Client: The target is a DUF4325 domain-containing protein from Cyanophyceae, possibly just one domain of it, and the binder is a 94-residue minibinder.

Target sequence: MNFLTTLTTNNTDSITLSITEIIDDNLCITCEAGQQVFEAIAAAFREGKSVVLSFKDCEDFTRAFLSEGIAQLYEYFSEEQIRNSLSIVDIDPEDAEYIEDVIYWRRRYLEDPERFKEAAKESLCAEDDDE

Starting binder sequence: GVIKVNRSQFLKLLKKLLFSDESKELVFEVDGHEITVTVDKENDTATVIVKSLDYPGYDLSNKTFPASEDSENPPPELLDMIVGALLFYLFPFN

This is the structural model for those sequences.
Amino acid sequence: MNFLTTLTTNNTDSITLSITEIIDDNLCITCEAGQQVFEAIAAAFREGKSVVLSFKDCEDFTRAFLSEGIAQLYEYFSEEQIRNSLSIVDIDPEDAEYIEDVIYWRRRYLEDPERFKEAAKESLCAEDDDE
Amino acid sequence: GVIKVNRSQFLKLLKKLLFSDESKELVFEVDGHEITVTVDKENDTATVIVKSLDYPGYDLSNKTFPASEDSENPPPELLDMIVGALLFYLFPFN
């Protein structure tokens, strides 16, 4: 639910984090840059704050960046906490879908890493086929 | 030389590289990425550097999978770790 559509929020525990300011770059490319964003969000969460994460001025972003920066949160925080405490702004619907896809696959991996690794290894070489 | 492969061929060659007895480096081009895998059999480690062909000046990821589990870092364990690390670049298996 968007706070912008109902009332002016008076939640003083909310902070806005600018991705390009955190990483000092308009290209959001690397796992290292993602890690910087993750750490900023996690630090705010541990202080009991909500985060508005802004993609303003991002010229491009990769799955590497998104997985490390956003999807990694699901390893340390519950889905409920993330849903209640993280808002993502300054993206269009296609980018929102892209981010959701990255989160979906990382979460599926985290639920059963062995299944995903086994599936990959099955496509490489079935146990009975070394070709 | 850069080895241009699809996902299935990449995983096959990765397995052969990791199960080889020798330290070796191979560079792959797969699914819009350049992936450099360097195997060090003296230390039982593998280093994986991932680049996007769209952003050649950036190392998307640069990870060394350690020999901290030396005798427990046989090729299957290294393959598991590398597959897990590459999953999010090479979009889920179909």

Where is the site?

Consultant: It spans the target's loops around D25 to C31 and D60, a helical stretch from R63 to E68, and further helical residues between W105 and C125. All the structures and binding outcomes here are computed, and none is an experimental measurement.

Client: The first mutant is G84V, in binder helix 2, where glycine only grazes target Y109. How does it fare?

Consultant: It outperforms the start in silico and becomes the running best. Valine rests against target Y109 and may fill space there. Other contacts shift too, blurring the cause: binder V83 gains target L124, binder Y89 gains target C31 and E68, and binder L87 leaves target Y109 and F116.

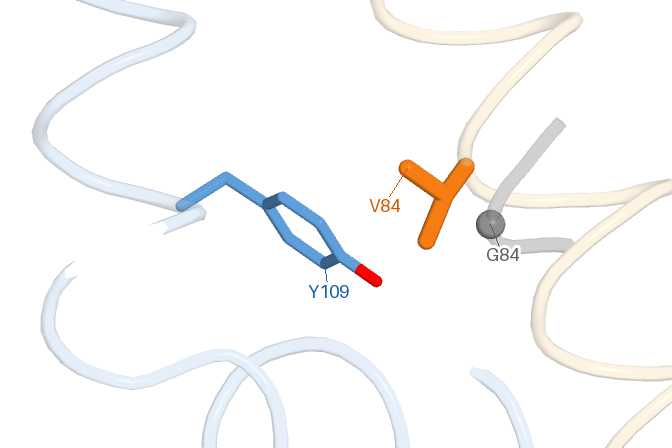
G84V beside target Y109, with the old side chain gray, the new one orange and the target's residues blue. The close-ups each come from a single predicted structure, whose polar contacts are dashed; the text counts only contacts that most of the models share.

Client: What about Y58F? This loop tyrosine hydrogen-bonds to target D25 and lies against target L27, I29 and T30.

Consultant: That is a predicted loss, so tyrosine stays. Phenylalanine keeps the packing but has no hydroxyl for target D25, which suggests that the hydrogen bond matters.

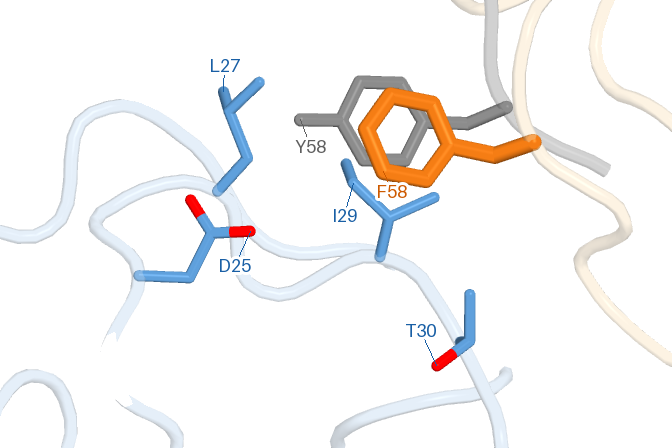
Y58F with target D25, L27, I29 and T30.

Client: Binder P92, in a loop, leans on target R63. What does P92E do?

Consultant: The prediction is about level, and proline is retained. Glutamate keeps the contact and adds a salt bridge to target R63, but the cost of shedding water from both charges may cancel the attraction.

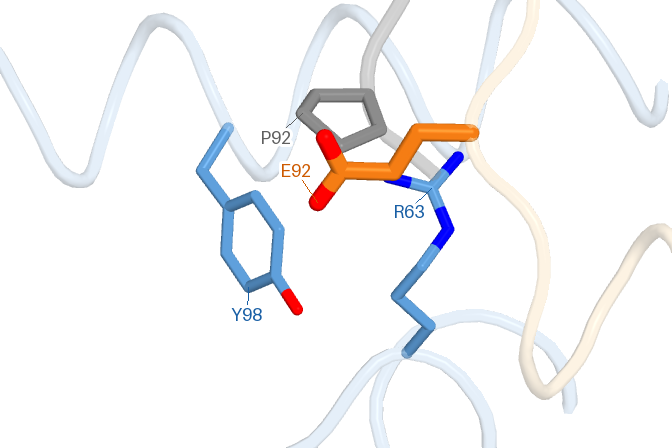
P92E with target R63 and Y98.

Client: And L79Q, at a helix 2 leucine that touches target L124?

Consultant: It roughly ties with the running best in silico and is set aside. Glutamine makes no lasting target contact, so the leucine's packing seems dispensable.

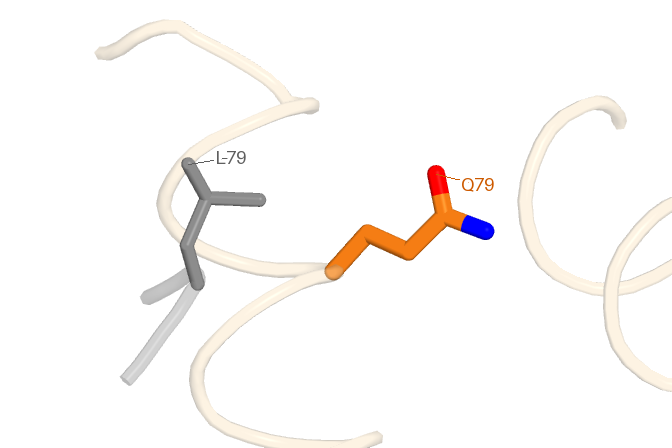
L79Q, with the old binder laid onto the new pose and no target residue near enough to draw.

Client: In the same helix, V83 sits against target A120 and L124. How does V83D compare?

Consultant: It underperforms in silico, and valine stays. Aspartate holds no steady contact with the target, probably because a charged group is poorly suited to this nonpolar patch.

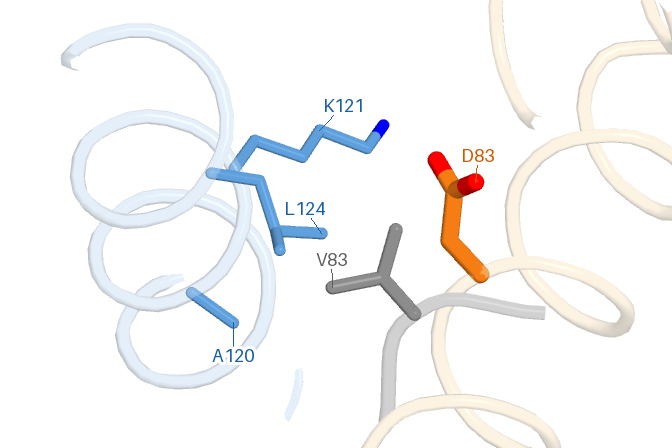
V83D with target A120, K121 and L124.

Client: Take D59E/F88L. Binder D59, in a loop, brushes target T30, while F88 in helix 2 presses on target Y109 and F116.

Consultant: The pair brings a predicted gain, and both edits join the running best. Binder E59 still only brushes target T30, whereas L88 meets target W105, R106 and F116. Leucine may fit among those large side chains more easily than a rigid ring, but neither edit appears alone, so the credit cannot be divided.

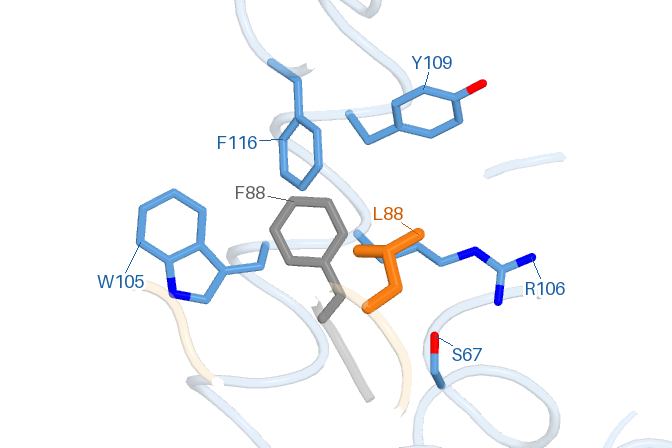
F88L with target S67, W105, R106, Y109 and F116.

Client: What happens with Y58M? The tyrosine hydrogen-bonds to target D25 and packs against it, along with target L27, I29 and T30.

Consultant: The predicted loss is large, and the edit is dropped. Methionine keeps only target I29. Since phenylalanine costs less, the ring's broad packing and the hydroxyl both appear to contribute.

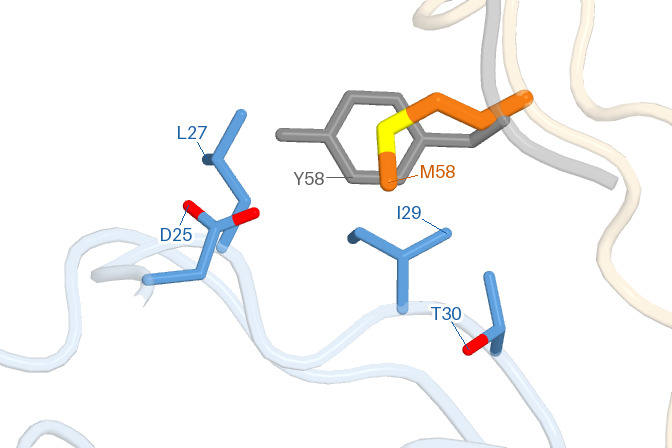
Y58M with target D25, L27, I29 and T30.

Client: Binder Y55, another loop tyrosine, contacts target L27, I29 and D60, with a hydrogen bond to that aspartate. What of Y55W?

Consultant: It underperforms by a wide margin in silico, so tyrosine remains. Tryptophan retains the same partners and the hydrogen bond, so the contacts don't explain the result. Its larger ring may be hard to accommodate.

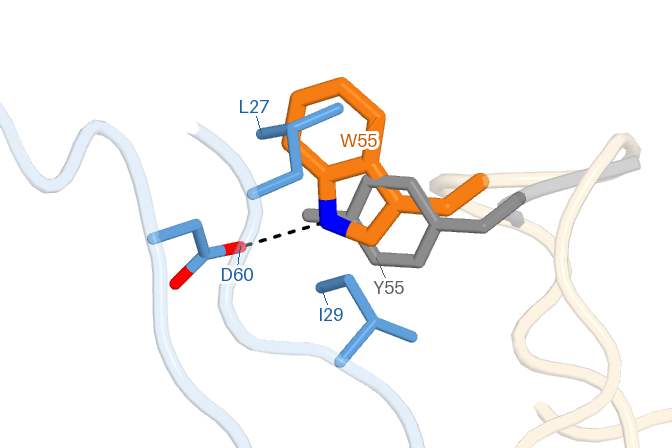
Y55W with target L27, I29 and D60.

Client: P76 in binder helix 2 has no stable contact with the target. How does P76E do?

Consultant: It outperforms the running best in silico and is carried forward. Glutamate forms a salt bridge with target K121. That charge pairing is a likely reason, though replacing proline could also affect the helix.

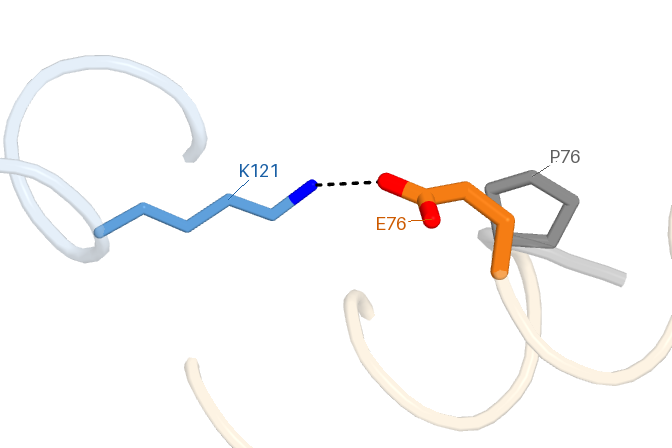
P76E with target K121.

Client: Consider Y55H/Y89L. Binder Y55 now touches target I29, D60 and T62, still hydrogen-bonding to the aspartate. Y89, in helix 2, lies against target C31, A64, S67 and E68, with a hydrogen bond to E68 and a backbone one to A64.

Consultant: Little change is predicted, and neither edit is kept. Histidine preserves target I29 and the bond to target D60. Leucine preserves target C31 and A64, including the backbone bond, but loses S67 and E68. Together, these smaller residues may retain the contacts that matter most, although opposing effects could be cancelling.

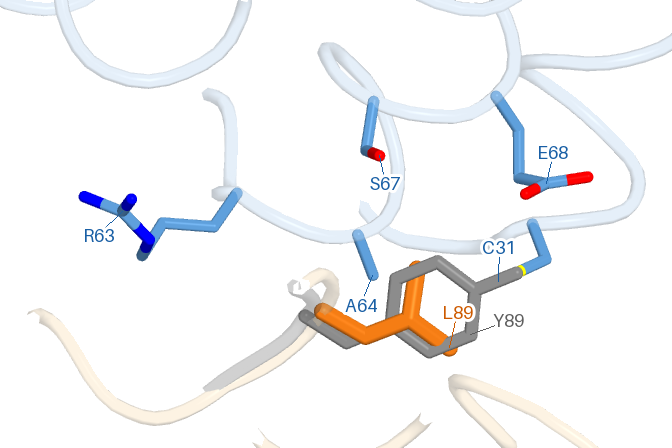
Y89L with target C31, R63, A64, S67 and E68.

Client: What about V84G/Y89G? Binder V84 now rests on target Y109, F116 and K117, and Y89 has the contacts just described.

Consultant: A large predicted loss rules this mutant out. Binder G84 only skims target Y109 and K117, and G89 keeps just its backbone bond to target A64. Binder L87, L88 and F93 also lose some packing. Two glycines strip away contact surface and may loosen the helix, but this mutant alone cannot separate their effects.

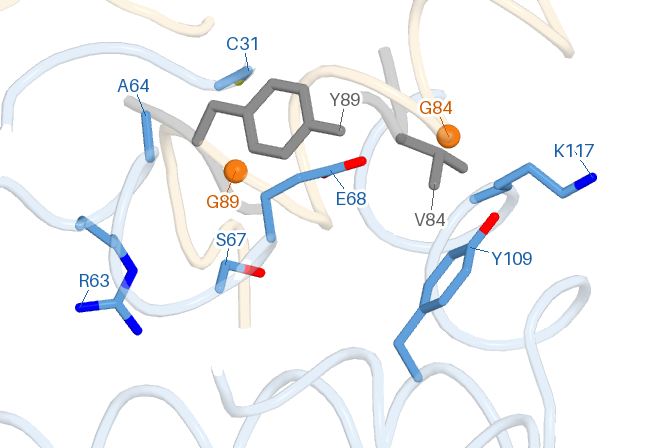
V84G/Y89G with target C31, R63, A64, S67, E68, Y109 and K117.

Client: And V84G alone, at that same valine against target Y109, F116 and K117?

Consultant: It comes out about even in silico, and the running best keeps valine. Glycine scarcely reaches target F116 and K117, while binder R7 picks up target E127. The double mutant's loss therefore points to Y89G, alone or combined with the other glycine. Valine's earlier benefit apparently depends on the surrounding sequence.

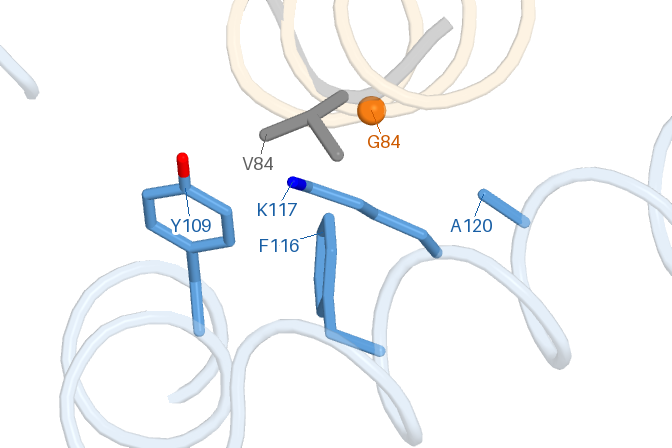
V84G with target Y109, F116, K117 and A120.

Client: How does V83W fare, given the valine's packing against target A120 and L124?

Consultant: The prediction hardly moves, so valine stays. Tryptophan touches target L124 but not A120, and binder R7 and L87 lose their contacts with that leucine. Set beside V83D, this suggests that nonpolar character matters more here than size.

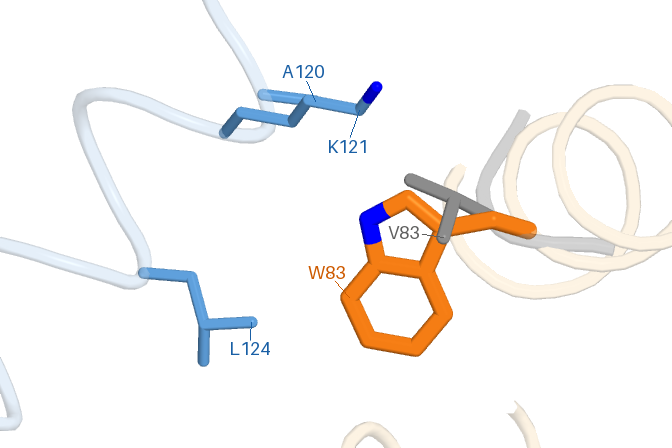
V83W with target A120, K121 and L124.

Client: L90, in binder helix 2, makes only glancing contact with target R63. What does L90I give?

Consultant: A predicted gain, making this the running best. Isoleucine itself only grazes target R63 and A64, but binder L60 gains packing against target A64, and binder L88 gains a backbone hydrogen bond to target S67. The benefit may be indirect, through how the helix settles.

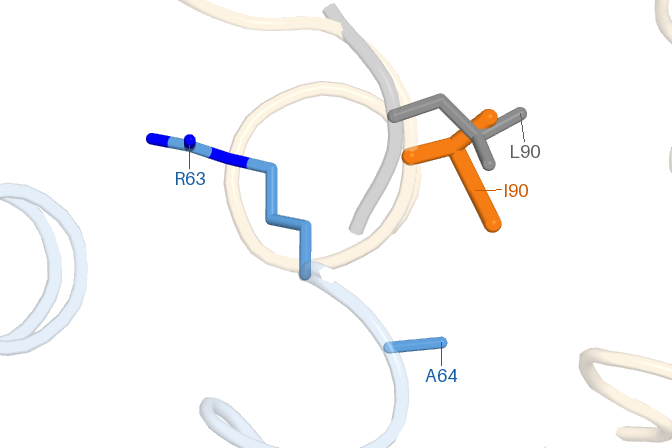
L90I with target R63 and A64.

Client: And L60I? This leucine in binder strand 5 contacts target I29 and A64, and its backbone hydrogen-bonds to that of target C31.

Consultant: It performs about equally in silico and isn't adopted. Isoleucine loses the packing but keeps the backbone bond. Among other shifts, binder D80 gains a salt bridge to target K117. Either the backbone bond is the main contribution here, or those shifts compensate.

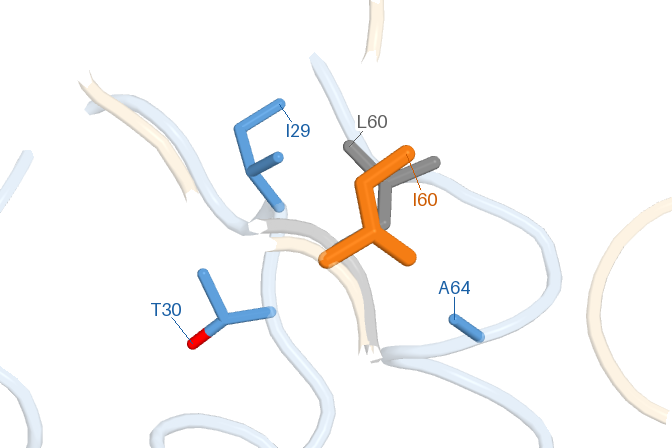
L60I with target I29, T30 and A64.

Client: In binder helix 1, S8 touches target C125 and shares a backbone hydrogen bond with target L124. What happens with S8F?

Consultant: This one underperforms in silico, so serine remains. Phenylalanine loses both interactions and lies against target D129 instead. Its bulk probably prevents the close approach that the backbone bond needs.

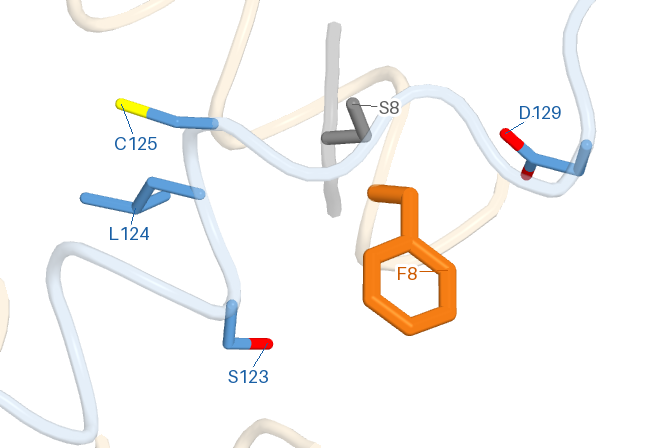
S8F with target S123, L124, C125 and D129.

Client: Binder F91, in a loop, rests against target L124. How about F91Q?

Consultant: The result is a predicted loss, and phenylalanine stays. Glutamine contacts target R63 instead, binder L87 loses target L124, and binder L88 loses target Y109 and its bond to S67. A polar residue here seems to unsettle the hydrophobic cluster.

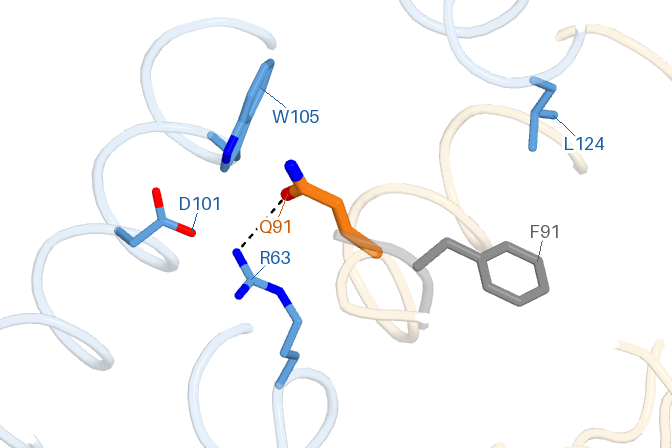
F91Q with target R63, D101, W105 and L124.

Client: What about R7K/K63E? Binder R7, in helix 1, touches target L124, and binder K63, in strand 5, forms a salt bridge with target E68.

Consultant: It is roughly a draw in silico, and neither edit is carried forward. Binder K7 keeps target L124 and adds packing, a salt bridge and a backbone hydrogen bond with target E127. Binder E63 has no persistent target contact. One charge pair may simply be traded for another.

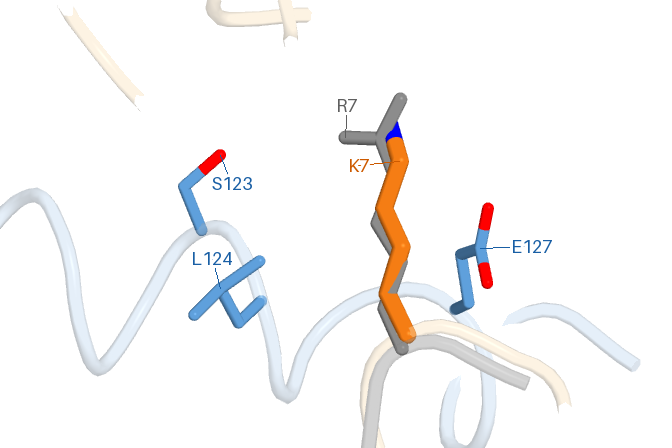
R7K with target S123, L124 and E127.

Client: Which design is best overall?

Consultant: The one carrying D59E/P76E/G84V/F88L/L90I. It far outperforms the start in silico, and its interface is predicted with confidence.

Its sequence: GVIKVNRSQFLKLLKKLLFSDESKELVFEVDGHEITVTVDKENDTATVIVKSLDYPGYELSNKTFPASEDSENPPEELLDMIVVALLLYIFPFN

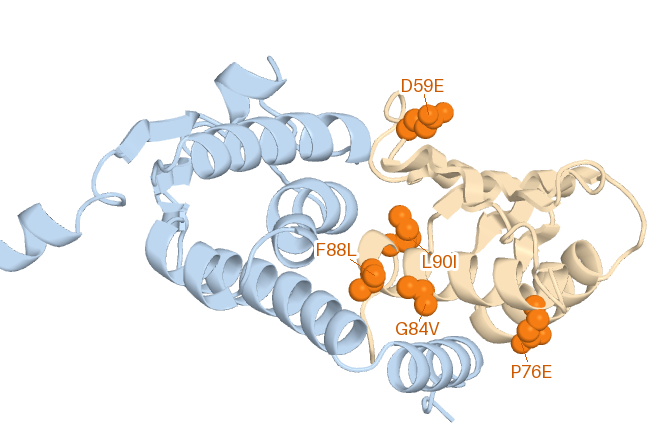
The whole final complex, with the target pale blue, the binder pale orange and side chains that differ from the start as orange spheres.

Client: So what does this target want from a binder?

Consultant: The predictions favor a nonpolar face, built from binder V83, V84, L87, L88, F91 and F93, against target W105, Y109, F116, A120 and L124. Beside it, they favor acidic residues, binder E76 and D80, facing target K121. Binder position 89 appears to need a side chain that covers target C31 and A64, as tyrosine or leucine does, and isoleucine is preferred to leucine at 90.

Against the target's loops, they favor tyrosine at binder 58, for both ring and hydroxyl, and a moderately sized ring at binder 55 that can hydrogen-bond to target D60. Backbone bonds from binder L60 to target C31 and from binder S8 to target L124 complete the modelled interface.

On the binder, they argue against aspartate at 83, glutamine at 91, tryptophan at 55, a bulky ring at 8, and glycines at both 84 and 89. An extra salt bridge does not by itself ensure a predicted gain.